# Mutating a minibinder against a DUF177 protein

The target is a DUF177 domain-containing protein from the bacterial candidate phyla.

Target sequence: MVKDLFLTLEELKELDSYSEDFDSETIGLDEIPITGGRITLTITKGELFIFQGRISFTARLVCARCGEEFEQEFDEEFHREYIFGRDPYDSLPQVELRRQDLDRVYFQDIGIDLKGAIREAVITAIPMAPHCREDCRGVCPICGKNLNYGDCSCPKEGGGGWLEEFLKNKRSD

Starting minibinder, 77 residues: NIFKFIYIFLKKLYKMALSSVLKTLIKKYMRKVKVLGFLYRRNRGNRPLQRLYILHAETYLDKAIRLYRRERRRRRQ

The binder's third helix lies across a largely hydrophobic target surface that includes L29, I32, I123 and I126, and continues toward the target's D87–Y106 stretch. Its second helix reaches target R99 near one end and M128 near the other.

Every structure here is computed, and every statement about binding is inferred from those structures without measurement. Each variant is compared with the baseline, the best design so far. Mutations always refer to the binder.

## L55A and R66E

Q: What happens when helix 3 takes L55A and R66E?

A: Predicted binding is weaker. Alanine no longer reaches target L29 and I32, and glutamate gives up the arginine's salt bridge to target E120. Either loss could be responsible.

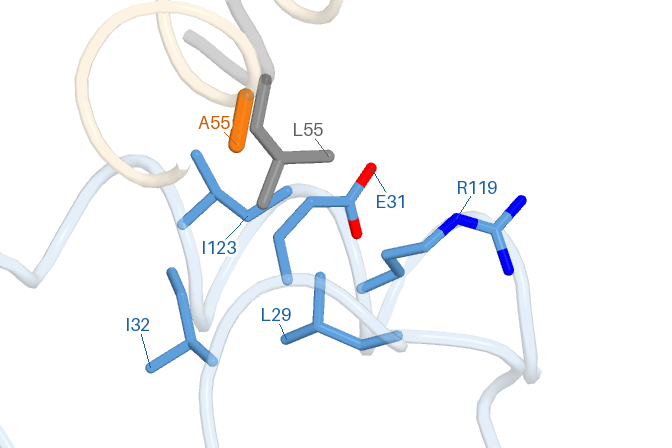
L55A near target L29, I32 and I123, with the old side chain gray, the new one orange and target residues blue. Each close-up shows one of several predicted models, with close polar atoms joined by dashes; the text goes by what most predictions agree on, which may be fewer bonds.

## H56M

Q: How does H56M, in helix 3, compare?

A: Predicted binding is about the same, and the baseline stays. Methionine loses histidine's hydrogen bonds to the backbone of target I123 and I126 but still packs against I126 and M128. A new hydrogen bond from binder Y53 to the M128 backbone may compensate.

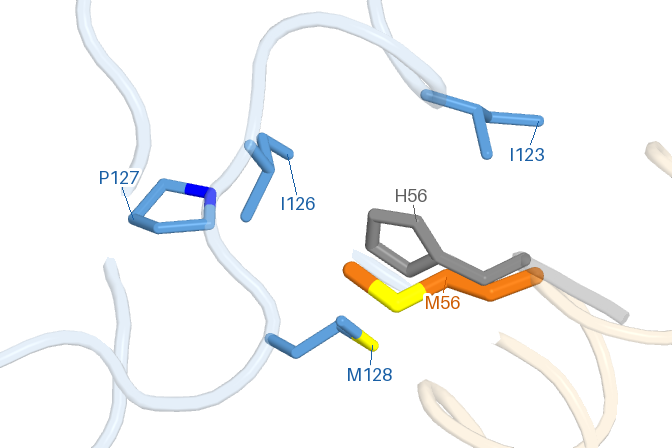
H56M beside target I123, I126 and M128.

## V21K and Y53I

Q: What follows from V21K in helix 2 with Y53I in helix 3?

A: The variant is far less likely to bind, by the model. No reliable pose emerges, so its contacts are unknown. Valine sat against target R98, R99 and L102, where lysine could be repelled. The tyrosine only grazed the target, but its replacement may also matter.

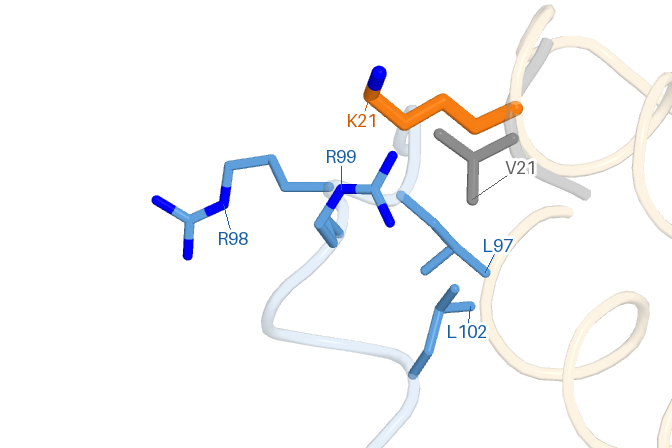
V21K with target R98, R99 and L102.

## L18S and L52F

Q: How does the binder fare with L18S in a loop and L52F in helix 3?

A: It is predicted to bind worse. Serine replaces packing against target Q94 with a hydrogen bond. Phenylalanine keeps target I32 and I126 but loses P130, and nearby binder L55 loses target L29. The ring may fit poorly, though its effect is not isolated.

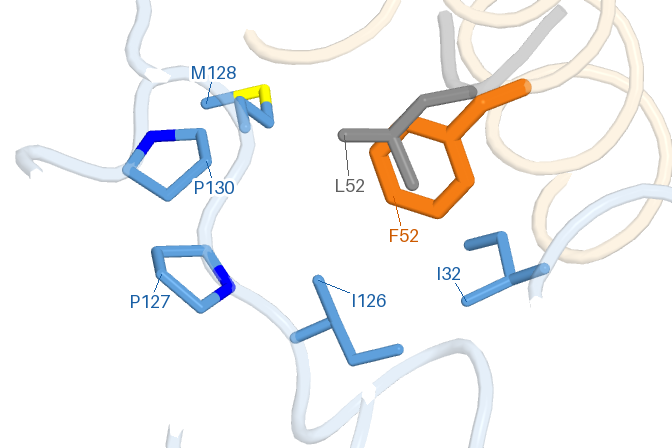
L52F among target I32, I126 and P130.

## R72N

Q: What does R72N do, just beyond helix 3?

A: It is predicted to improve binding and joins the baseline. Both side chains only brush target P93 and Q94. However, binder R73 now packs against P93 and forms a backbone hydrogen bond with it, suggesting that asparagine helps the loop settle.

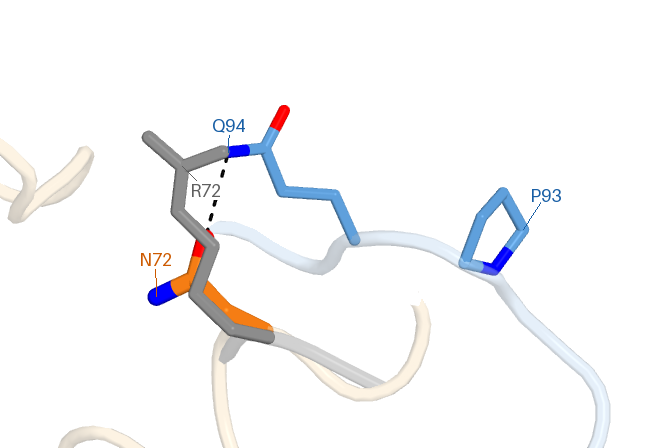
R72N next to target P93 and Q94.

## R51M and K63R

Q: What comes of R51M and K63R, both in helix 3?

A: Predicted binding is stronger, and both are carried forward. The old side chains hardly met the target. Methionine now packs against target E31, while arginine forms a salt bridge with target D103 and hydrogen-bonds to the L102 backbone. Arginine's branched tip suits such double duty, but the gain belongs to the pair.

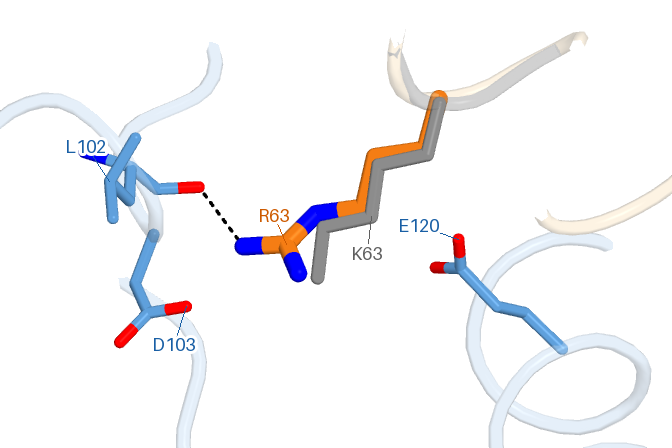
K63R with target L102, D103 and E120.

## R63H and E71Q

Q: How do R63H and E71Q, in helix 3, affect the design?

A: They are predicted to impair binding. The shorter, mostly neutral histidine loses the bonds to target L102 and D103. Glutamine keeps the backbone hydrogen bond with target V95 and the packing on L97. The direct losses point to position 63, although removing E71's charge could contribute.

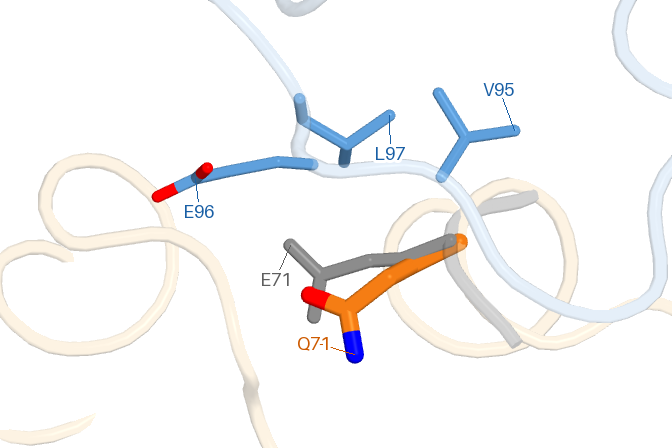
E71Q alongside target V95, E96 and L97.

## V35D and L55D

Q: What if V35D and L55D put aspartates in helices 2 and 3?

A: Predicted binding is much weaker. D55 gains a salt bridge to target R119 but loses L29, E31 and I32. D35 meets target F166, whereas valine lightly touched M128. Placing charges against hydrophobic surfaces probably costs more than the salt bridge returns.

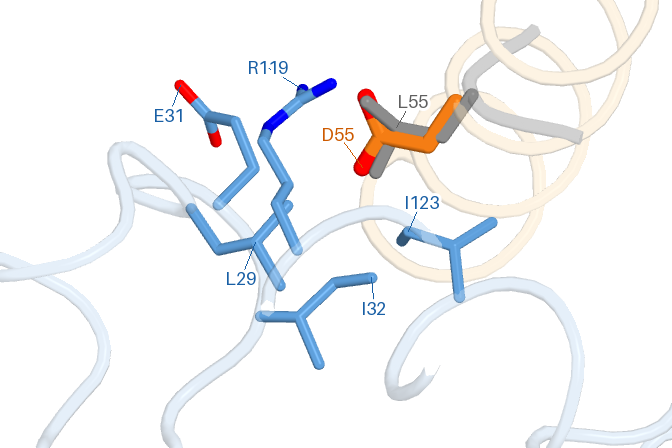
L55D near target L29, I32, R119 and I123.

## V21K and L55V

Q: What results from V21K in helix 2 with L55V in helix 3?

A: The design is predicted to bind far worse. Lysine loses valine's packing on target L97, R98, R99 and L102 and brings a positive charge close to R99. The shorter V55 misses target L29 and I32. Repulsion and lost packing may both count.

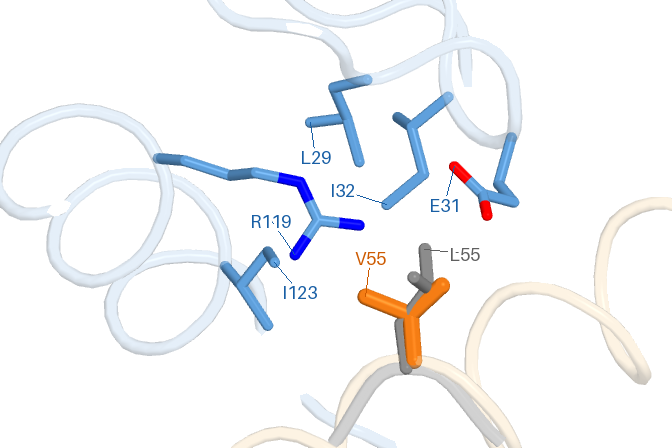
L55V with target L29, E31, I32 and I123.

## L49F

Q: What is the effect of L49F, early in helix 3?

A: The variant is less likely to bind, by the model. Phenylalanine keeps target V62 and A64 but exchanges P130 for C63. Both side chains are hydrophobic, so shape is the likely issue.

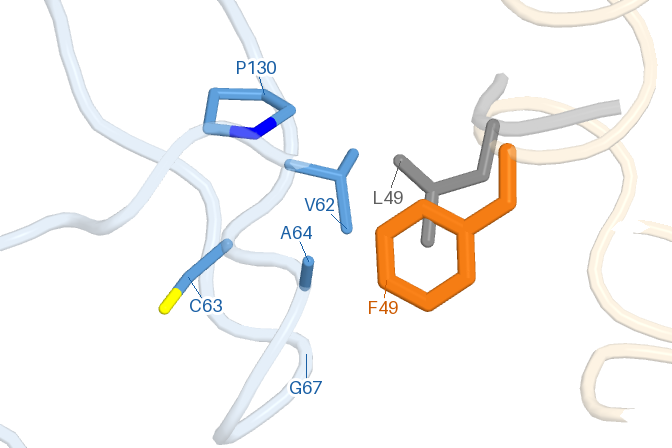
L49F among target V62, C63, A64 and P130.

## E71F

Q: How does E71F play out at the end of helix 3?

A: It is predicted to impair binding severely. The ring packs against target V95, L97 and D101, but the backbone hydrogen bond with V95 disappears. Binder V21 and R63 also lose contacts with target L102. A side chain can apparently add packing while unsettling its surroundings.

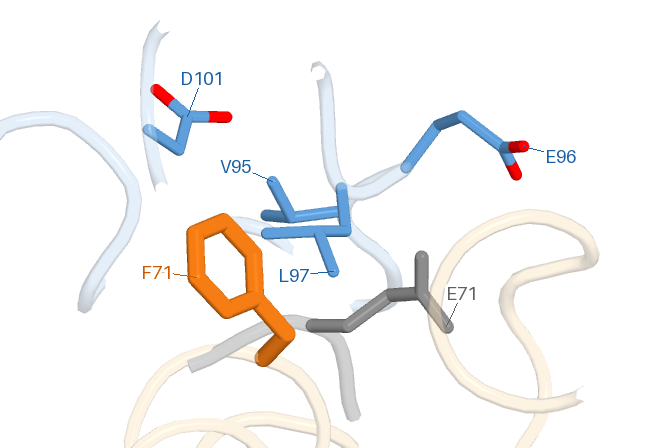
E71F beside target V95, L97 and D101.

## N43H and N46S

Q: What do N43H and N46S do in the loop before helix 3?

A: The design is predicted to bind better, and both enter the baseline. N43 had no consistent target contact, whereas histidine hydrogen-bonds to the backbone of target A64. Position 46 only skims target V62 either way. The new bond is a plausible cause, but neither mutation is tested alone.

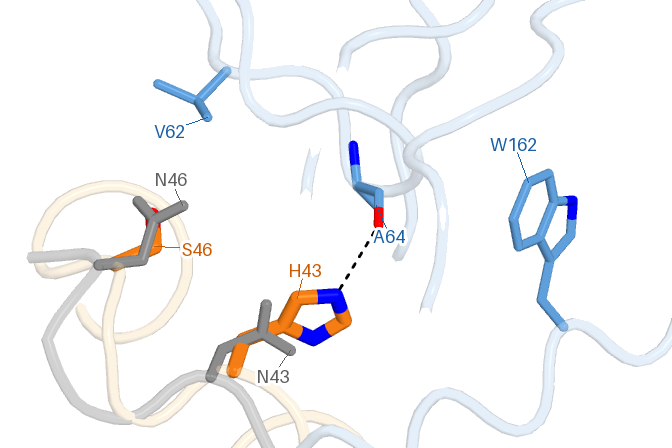
N43H and N46S with target V62, A64 and W162.

## L18F and H56K

Q: What happens with L18F in a loop and H56K in helix 3?

A: Predicted binding barely changes, and neither is kept. Phenylalanine adds target E96 to the existing Q94 contact. Lysine preserves the hydrogen bonds to the backbone of target I123 and I126, so it seems able to fill histidine's role.

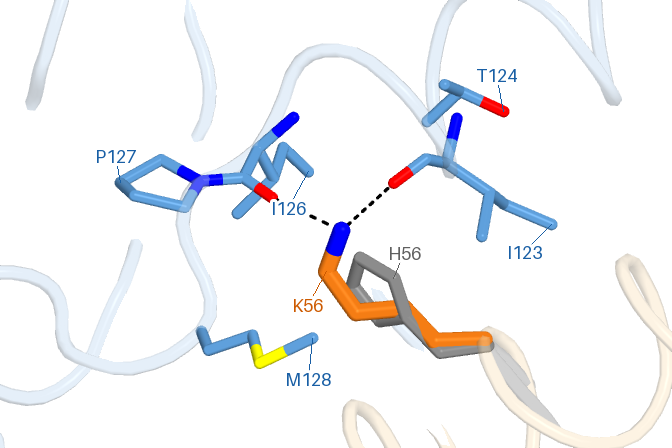
H56K near target I123, I126 and M128.

## T59S and E71R

Q: How do T59S and E71R, in helix 3, compare?

A: Predicted binding is far weaker. Position 59 makes little contact before or after. Arginine hydrogen-bonds to target V95, but the backbone-to-backbone pairing is gone, as is the hydrogen bond to the L97 backbone. Binder R63 also loses its bond to target L102. The resemblance to E71F suggests position 71 is the main cause.

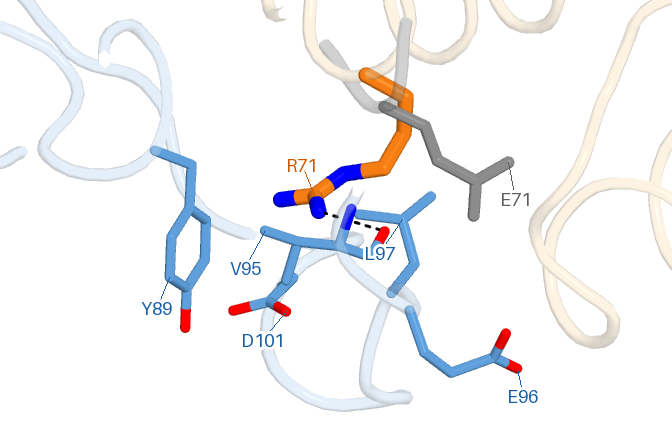
E71R with target V95, L97 and D101.

## H56K

Q: What does H56K do alone in helix 3?

A: Predicted binding is essentially unchanged, so histidine stays. Lysine bonds to the backbone of target I123, T124 and I126 and still packs against M128, while binder L55 loses target L29. An extra hydrogen bond need not bring a net gain.

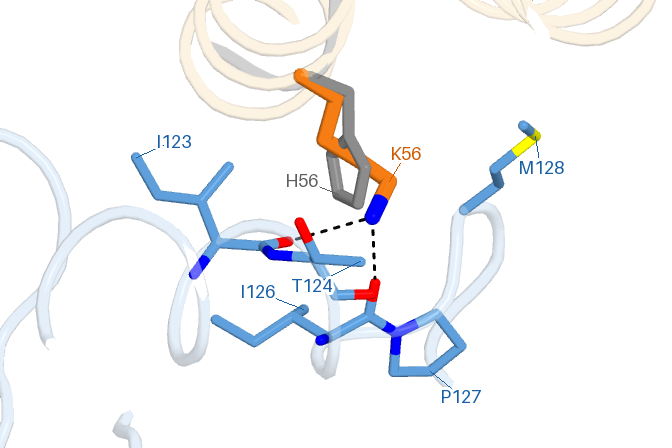
H56K beside target I123, T124, I126 and M128.

## L18F

Q: And the loop mutation L18F alone?

A: It is predicted to bind about as well as the baseline, which is retained. The ring packs against target E96 as well as Q94, perhaps offset by contacts lost between binder V21 and target R99, and between binder E71 and the target L97 backbone.

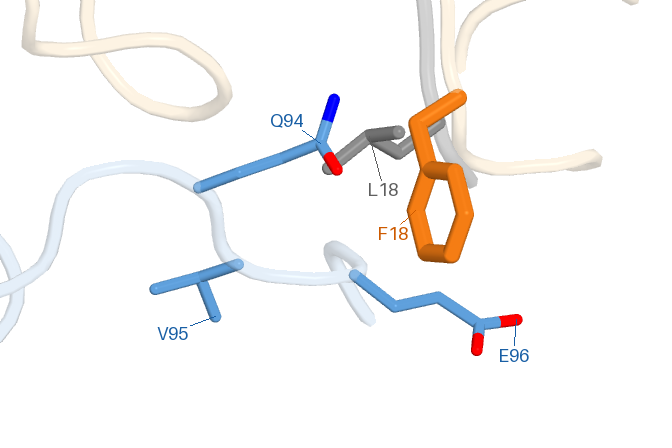
L18F next to target Q94 and E96.

## L39Y and R70E

Q: What comes of L39Y in helix 2 with R70E in helix 3?

A: Predicted binding is weaker, and the pose shifts. Tyrosine keeps target M128 and adds A129 and W162. Glutamate loses arginine's salt bridge to target D87, its hydrogen bond to the D101 backbone and most of its packing on Y89 and Y106. Charge reversal near D87 is a likely cause, though it is not isolated.

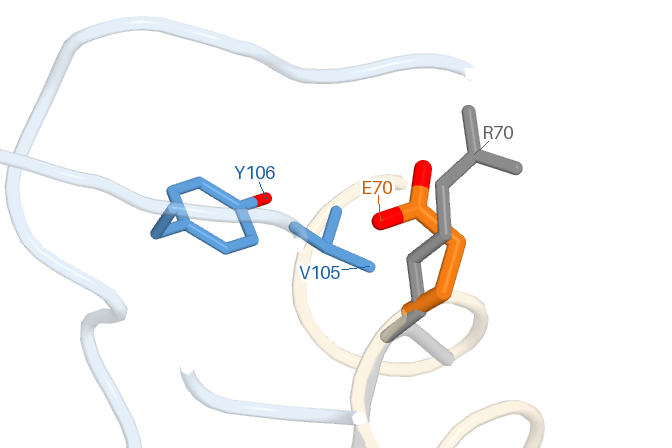
R70E near target V105 and Y106, with the old binder laid onto the new pose.

## The resulting design

The best design carries N43H, N46S, R51M, K63R and R72N. It is predicted to bind far better than the start, with a confidently modelled interface.

Final sequence: NIFKFIYIFLKKLYKMALSSVLKTLIKKYMRKVKVLGFLYRRHRGSRPLQMLYILHAETYLDRAIRLYRRENRRRRQ

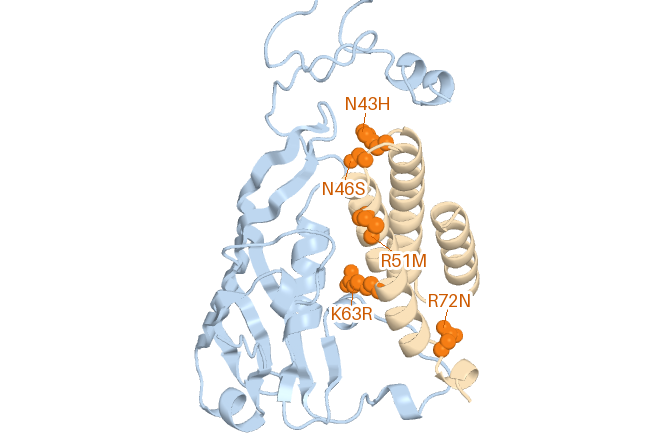
The final complex, with the target pale blue, the binder pale orange and side chains that differ from the start as orange spheres.

## What this target wants

The predictions favor aliphatic side chains at binder positions 49, 52 and 55, facing target V62, I126 and the L29/I32 patch respectively. Leucine suits all three. They also favor valine at 21, by target R99, and hydrophobic residues at 35, 36 and 39, against target M128.

Among polar contacts, they favor arginines at binder 63, 66 and 70, paired with target D103, E120 and D87. Glutamate at 71 and asparagine at 72 appear to help the binder's tail follow target P93–L97. The preferred design also has histidine at 43, bonding to the target A64 backbone, and methionine at 51, against target E31. Position 56 tolerates histidine, methionine or lysine, and 18 accepts leucine or phenylalanine.

The clearest changes to avoid are phenylalanine at binder 49 or 71, each predicted to impair binding alone. Paired mutations also argue against lysine at 21, phenylalanine at 52, shorter side chains at 55, histidine at 63, arginine at 71 and acidic residues at 35, 66 or 70.